The target is the bacterial protein ApaG.

Target sequence: MHTTDSQPSARPDTPPDIEVIAVPTFLAQHSDVTQNRFVFAYSITLHNRGHEAARLLERHWIITHADGQTEVVRGPGVVGEQPLLEPGASYTYSSGAVIPTPVGTMHGDYLFVRANGERFTVPIPSFTLSIPRVLH

Starting nanobody, numbered sequentially along the chain: QVKLEESGGGLVQAGGSLRLSCAASGRTSLLITMGWFRQTPGKERELVAAIFLLEDITHYADSVKGRFTISRDNAKSTVYLQMNSLKPEDTAVYYCAALESVFKPYYWGPGTQVTVSS

Co-folded model of the target and the binder:
């Protein structure tokens, strides 16, 4: 049985504390279509819009290939770092995903912690990994 | 399969310099990232520097920015860490690391000791 009390803190007019921007790029020169190897770079920018510092603890990725197969990545930090984002600060990193299909998607979340030990998750909006297409 | 081997560690006085090398062997053409981590006893490994090989984008820990430089030899699967203006707090075991994709675990070298005396 769930309580009937209203949820006061999740109002839509509150901007997210950490903004996540993802920019994917297909890397044709590192890919091999004959081996079903499709290499994508992605750049992630994390921007702390909040008034409190927060440290990134873990990343969680869900990668879906065009054939419906999924891969899940969970681990500490990003590119080996657990950056501390001061209020107003931005942190940008790049990495790569190698998938066996010419199209896929990525989404997930980051786990952060505040100085008082409070943990919270920040969703990563879904983005498409795709080779360039020929349009009709 | 990839194997990593570090070299160039040792004892140096504060303010001095060292250059670490990491040679990768095996299927190195599949690597997307190489880098350096360090660990002191009782602490977790921490990033020192990394290079995203596909676009030559570098990352540095704040504690080493301006003092350390990561680079690579394009003709070989070797990365270097030039460590200048060394401080006693840089004393650690330095590990080379390499990555094939975001969803695969890192390859690790056995580590090389760097000791900076005051």

All structures and changes in binding described here were predicted by computation, and none was measured.

## Step 1: E55R

The mutation E55R, in CDR2 of the nanobody, made the modelled interaction stronger. Glu55 had only grazed the target's Leu27 and Ala41, and the longer arginine also brushed Thr25. It formed no salt bridge, and such light contacts did not clearly explain the gain. The variant became the best design so far, and Arg55 was carried forward.

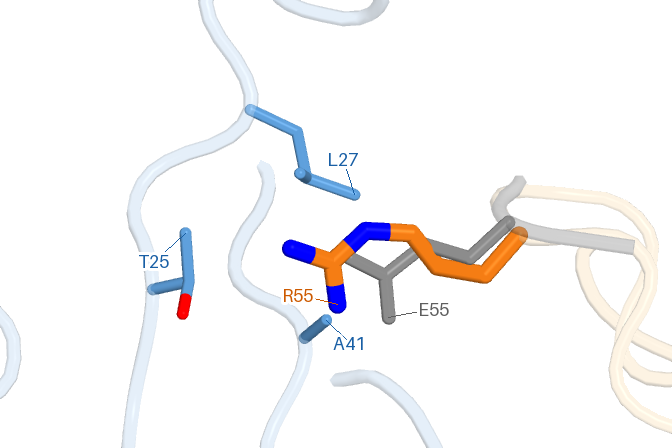
E55R beside the target's Thr25, Leu27 and Ala41, with the old side chain in gray, the new one in orange and target residues in blue. These views use one predicted model apiece and draw its polar contacts as dashes; some don't hold up in repeat predictions, and the text doesn't count them.

## Step 2: T33D

With T33D in CDR1, computed binding went down sharply. Thr33 had made no lasting contact with ApaG, yet the variant could not be placed reliably on the target. Lost contacts could not account for this, although the new charge may have been poorly accommodated in these surroundings. The mutation was discarded.

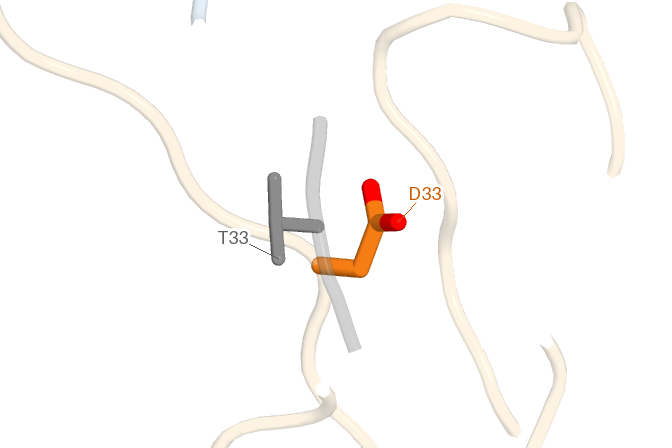
T33D, with no target residue near enough to be drawn.

## Step 3: L30Y, F52W and L54T

Combining L30Y in CDR1 with F52W and L54T in CDR2 was expected to hurt greatly, and left the binding position uncertain. All the replaced residues had touched the target: Leu30 lay against Arg37, Phe52 covered the strand residues Ala41, Ser94, Ser95 and Gly96, and Leu54 met Leu27 and the helical His30. Any of these fits could have been disturbed, and the set was dropped.

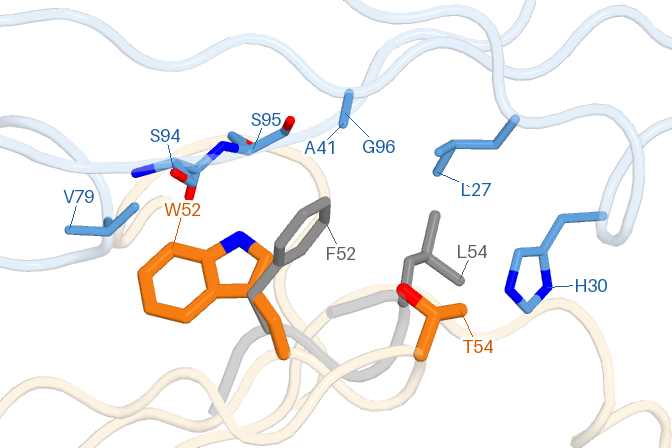
F52W and L54T laid onto the earlier pose, near the target's Leu27, His30, Ala41 and Ser94 to Gly96.

## Step 4: R55K, E100L and F103Y

The variant carrying R55K in CDR2 and E100L and F103Y in CDR3 was expected to be a much weaker binder, and gave no dependable complex. Arg55 and Glu100 had been marginal at the interface, whereas Phe103 had rested on a largely nonpolar target patch of Trp61, Ile63, Glu71, Val72, Val73 and Met106. A hydroxyl may have been awkward there, but its effect was not isolated. None of these mutations was kept.

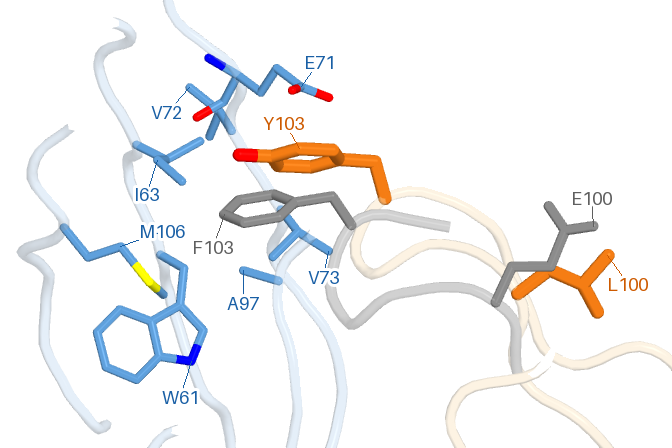
F103Y and E100L laid onto the earlier pose, with target residues including Trp61, Ile63, Val73 and Met106.

## Step 5: T28A, L30G and R55L

T28A and L30G in CDR1, together with R55L, made the modelled interaction much weaker. Position 28 made no stable contact before or after. Gly30 gave up the contact with the target's Arg37, Leu55 reached only Ala41, and the binder's Phe103 lost touch with Met106. This general thinning of the interface plausibly explained the decline, and the variant was set aside.

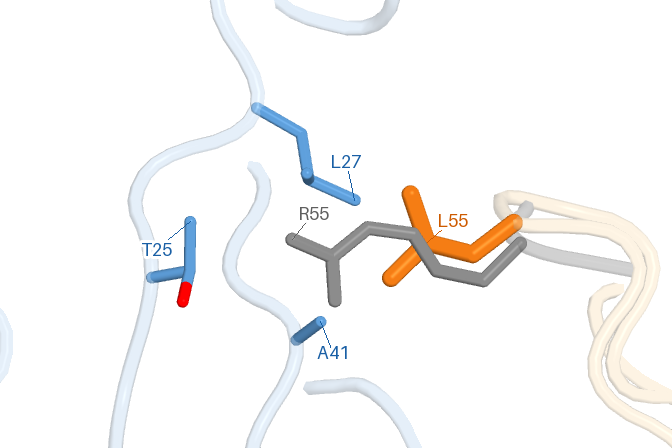
R55L beside the target's Thr25, Leu27 and Ala41.

## Step 6: F52Y, L54Y and Y106S

Computed binding fell steeply with F52Y, L54Y and the CDR3 mutation Y106S, and no clear placement emerged. The new tyrosines added bulk and polar groups where CDR2 had fitted against the target's strands and His30. Serine removed a ring that had only skimmed the target's Val79 and Gly80. The CDR2 mutations seemed the likelier cause, though this was not tested separately, and all were discarded.

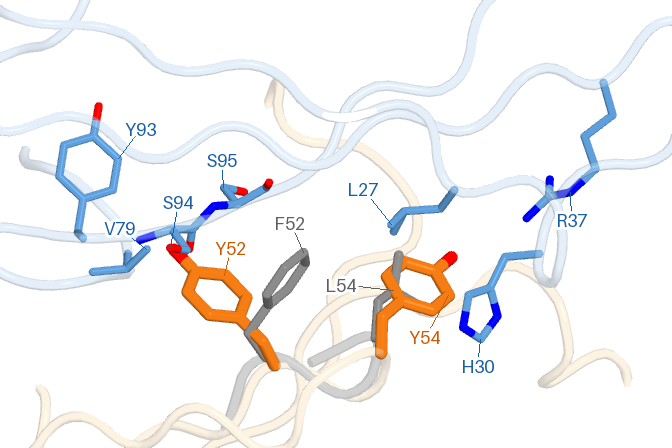
L54Y and F52Y laid onto the earlier pose, with target residues including Leu27, His30, Ser94 and Ser95.

## Step 7: L54F

On its own, L54F was expected to hurt badly, and the predicted complex became unreliable. Leu54 had nestled against the target's Leu27 and His30. Because phenylalanine is also hydrophobic, the result suggested that size and shape mattered here, with a rigid ring fitting less well than a branched aliphatic chain. Leucine was retained.

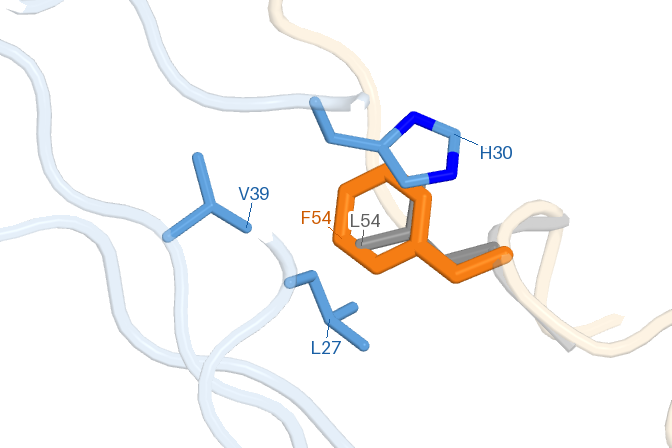
L54F beside the target's Leu27, His30 and Val39.

## Step 8: T33Q, F52L and R55L

The modelled interaction became far weaker with T33Q, F52L and R55L, and the nanobody's position was left in doubt. Thr33 had offered no persistent contact and Arg55 only faint ones. Leucine at position 52 may have covered the target's Ala41 and Ser94 to Gly96 less well than a flat ring, but the mutations could not be disentangled. The best design so far was unchanged.

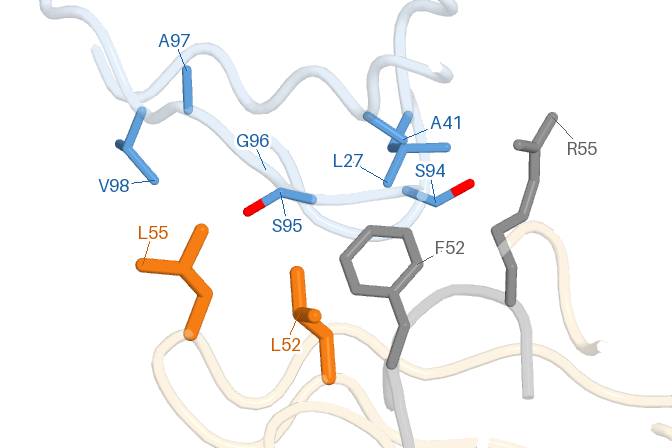
F52L and R55L with the target's Leu27, Ala41 and Ser94 to Val98.

## Step 9: L30V, L54R and E100D

L30V, L54R and E100D produced what was expected to be a far weaker binder, without a trustworthy placement. Valine shortened the side chain facing the target's Arg37, arginine brought a charge to the contact with Leu27 and His30, and aspartate shortened a residue that had scarcely reached Val98. Replacing either leucine could have been costly, and the set was not carried forward.

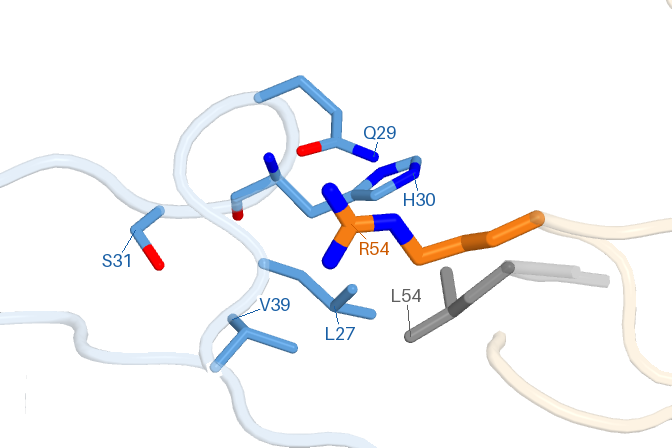
L54R laid onto the earlier pose, near the target's Leu27, Gln29, His30, Ser31 and Val39.

## Step 10: L30E, S101H and F103V

With L30E and the CDR3 mutations S101H and F103V, computed binding stayed about the same. Glu30 still lay against the target's Arg37, and His101 against Val98, while Val103 kept only Glu71 and Val73 from the former patch. Elsewhere, the binder's Leu54 gained a backbone hydrogen bond to His30, His59 traded Val79 and Tyr93 for contact and a hydrogen bond with Tyr91, and Val102 lost Tyr42.

Gains and losses may have balanced. The variant was not adopted, but it suggested that the ring at position 103 was dispensable.

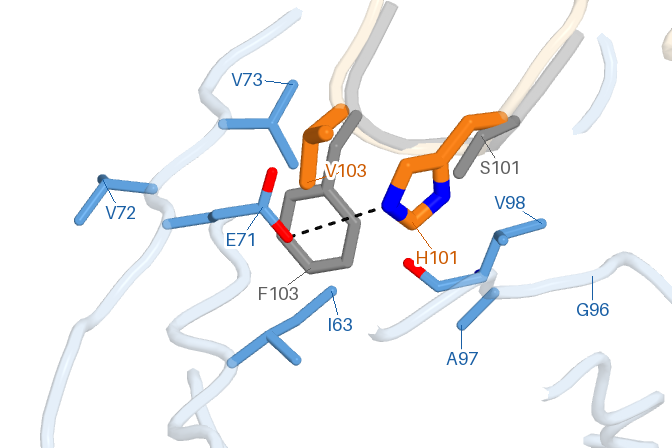
F103V and S101H with the target's Ile63, Glu71 to Val73 and Gly96 to Val98.

## Step 11: F103R

The single mutation F103R sent computed binding far down and left no credible arrangement of the complex. Although the target's Glu71 offered a possible partner, most of the patch around Trp61, Ile63 and Val73 was hydrophobic. Since valine had been tolerated in combination, introducing a long, charged side chain seemed a likelier problem than losing the ring. The mutation was rejected.

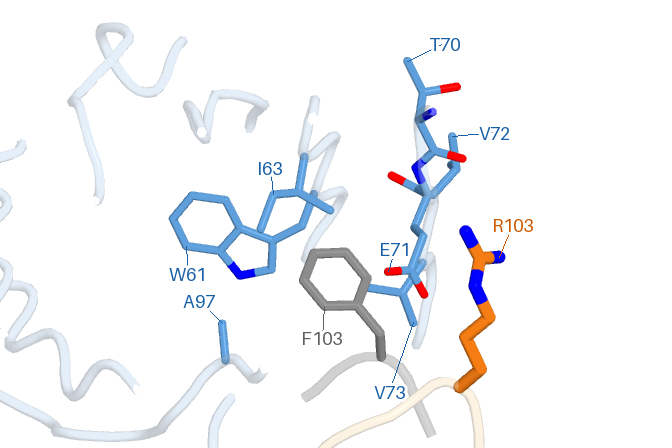
F103R laid onto the earlier pose, with target residues including Trp61, Ile63, Glu71 and Val73.

## Step 12: S29D, L99T and F103G

S29D in CDR1, with L99T and F103G in CDR3, was expected to help. Unlike the serine, Asp29 came just within reach of the target's Arg37, an opposite charge, while position 99 remained without stable contacts. Gly103 surrendered nearly all of the phenylalanine's contacts and merely grazed Val73.

Contacts alone did not explain the gain. Glycine may have let CDR3 settle more comfortably, but no mutation could be credited individually. All three were carried forward in the best design so far.

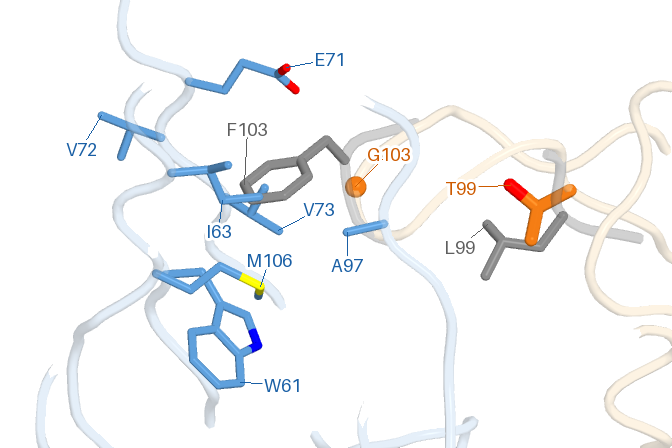
F103G and L99T with target residues including Trp61, Ile63, Val73 and Met106.

## Step 13: S101V

S101V made the modelled interaction much weaker and the placement uncertain. Ser101 had rested against the target's Val98 and hydrogen-bonded to its backbone. Valine could not offer a side-chain hydrogen bond, and its branching close to the main chain may have crowded the loop. Crowding fitted the earlier tolerance of histidine, which lacks such branching. Serine stayed in place.

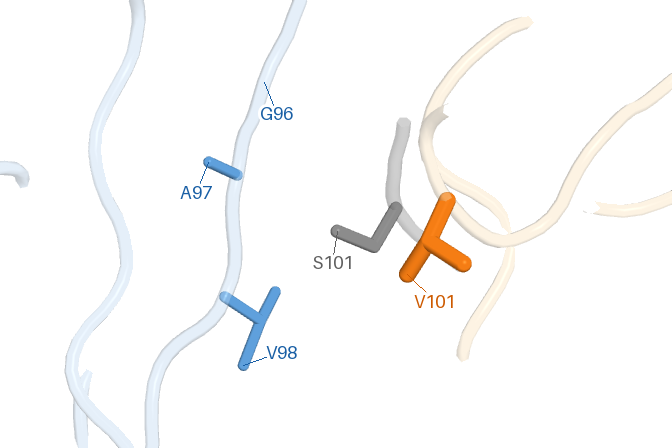
S101V beside the target's Gly96, Ala97 and Val98.

## Step 14: F52H, R55Y and S101T

Together, F52H, R55Y and S101T were expected to hurt severely, and no well-defined complex resulted. Histidine put a smaller, polar ring over the target's Ala41 and Ser94 to Gly96, and tyrosine replaced the lightly engaged Arg55. Threonine kept a hydroxyl for the target's Val98 but shared valine's branching. Several explanations therefore remained open, and the variant was dropped.

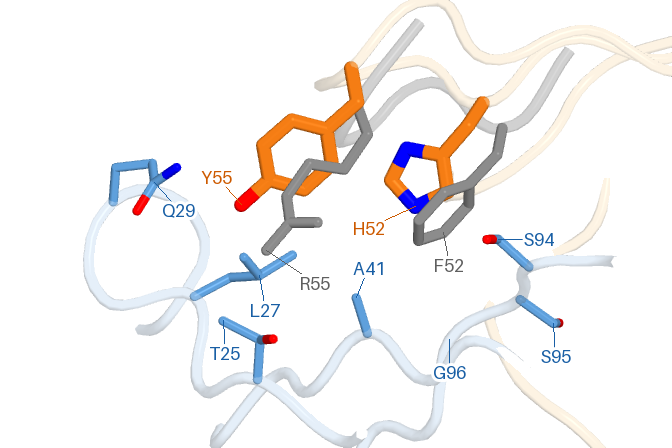
R55Y and F52H laid onto the earlier pose, with target residues including Thr25, Leu27, Ala41 and Ser94 to Gly96.

## Step 15: L30Q

Computed binding went down with L30Q. Like Leu30 in the best design so far, glutamine lay against the target's Arg37 and formed a backbone hydrogen bond with it, so the contacts did not explain the loss. Leucine may better suit the aliphatic stem of arginine, with the glutamate of step 10 perhaps compensated by its charge or its accompanying mutations. Leu30 was kept.

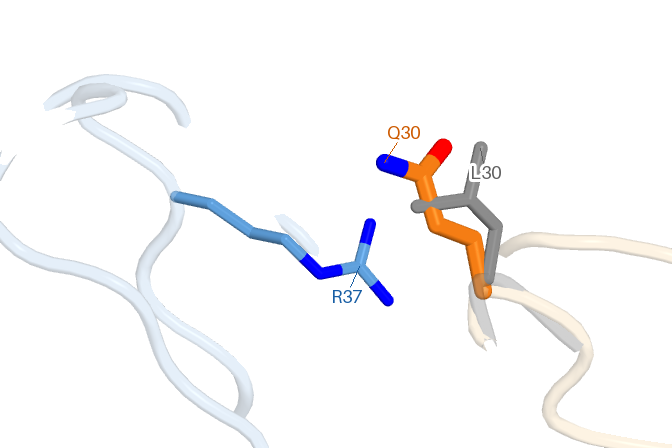
L30Q beside the target's Arg37.

## Step 16: D29G, L30R and L54F

The design with D29G, L30R and L54F was expected to be a much weaker binder. Gly29 still brushed the target's Arg37 but lacked a negative charge, while Arg30 lost the backbone hydrogen bond and set a positive charge beside that arginine. Phe54 added Val39 to its contacts with Leu27 and His30. Repulsion and the ring that had fared poorly in step 7 could both have contributed, and the set was discarded.

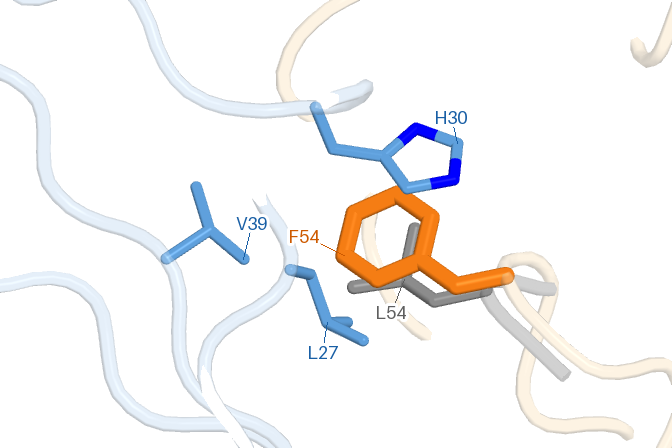
L54F with the target's Leu27, His30 and Val39.

## Step 17: F52T

With F52T alone, the modelled interaction became far weaker and the nanobody could not be positioned with confidence. A small, polar threonine presumably could not cover the target's Ala41, Ser94, Ser95 and Gly96, whose small residues leave room for a flat ring. This gave direct support for Phe52, which was retained.

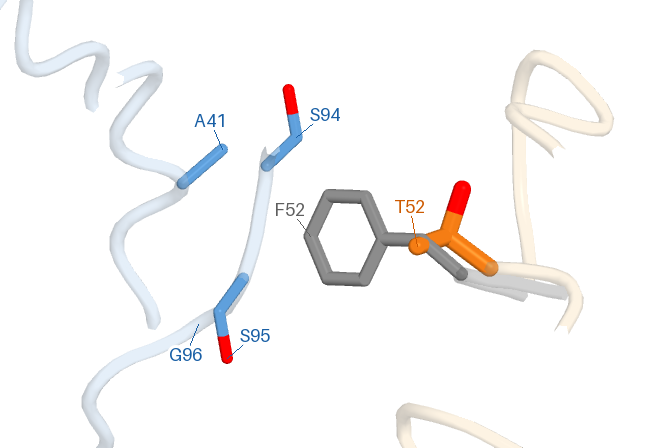
F52T laid onto the earlier pose, beside the target's Ala41, Ser94, Ser95 and Gly96.

## Step 18: T33D, H59N and S101G

Computed binding went up with T33D, the CDR2 mutation H59N and S101G. Asp33 formed a hydrogen bond to the target's Ser95. Asn59 kept the histidine's hydrogen bond to Tyr91, but lost its bond to Glu81 and its packing against Val79 and Tyr91. Gly101 gave up Val98 and lightly touched Gly96. Meanwhile, the binder's Ile32 gained contact with Val98, and Val102 with Trp61 and Ile63.

A more flexible CDR3 may have allowed this closer fit, though no mutation was isolated. The contrast with step 2 suggested that the value of Asp33 depended on the surrounding sequence. All three mutations were kept.

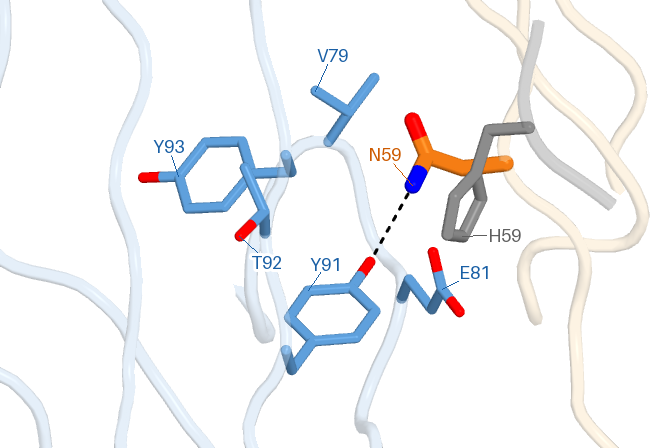
H59N with the target's Val79, Glu81 and Tyr91 to Tyr93.

## The resulting design

The best design overall came from step 18 and carried S29D, T33D, E55R, H59N, L99T, S101G and F103G. It had a confidently predicted interface and was expected to be a much stronger binder than the starting nanobody.

Final sequence: QVKLEESGGGLVQAGGSLRLSCAASGRTDLLIDMGWFRQTPGKERELVAAIFLLRDITNYADSVKGRFTISRDNAKSTVYLQMNSLKPEDTAVYYCAATEGVGKPYYWGPGTQVTVSS

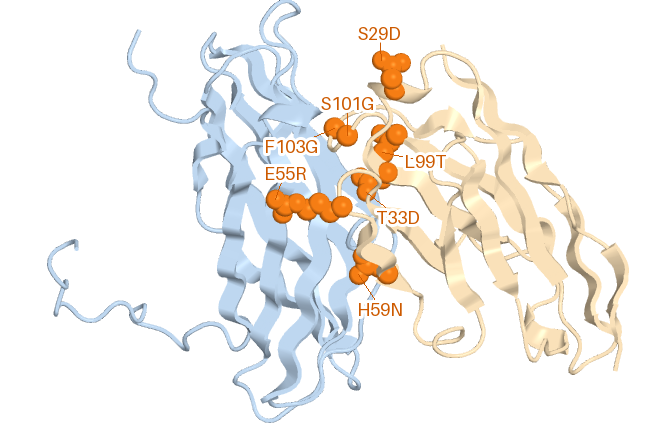
The whole final complex, with the target in pale blue, the binder in pale orange and side chains that differ from the start as orange spheres.

## What the predictions favored

The interface centered on the target strand from Ser94 to Val98. The predictions favored phenylalanine at binder position 52 over Ala41 and Ser94 to Gly96, with Ile32 against Gly96 and Val98. The binder's Val102, never mutated, paired its backbone with Gly96 and met Tyr42, Trp61, Ile63 and Ala97. Leucines were favored at position 30, against the target's Arg37, and at position 54, against Leu27 and His30, while framework Leu47 rested on Gly80 and Glu81.

Polar contacts completed the site. The binder's Asp33 bonded to Ser95 and Asn59 to Tyr91, and Lys104 formed a salt bridge with Glu71 and a hydrogen bond to the Val98 backbone. Arginine was preferred to glutamate at position 55, and glycines at 101 and 103 were favored within combinations. Framework Asp62 remained close to the like charge of the target's Glu81, an untested liability.

The predictions argued against replacing Phe52 or Leu54, and against valine at 101, arginine at 103 and glutamine at 30. Aspartate at 33 was disfavored without its accompanying mutations, and, less certainly, so was a positive charge beside the target's Arg37. Overall, they favored well-fitted hydrophobic side chains in CDR1 and CDR2, with small residues flanking Val102 in CDR3.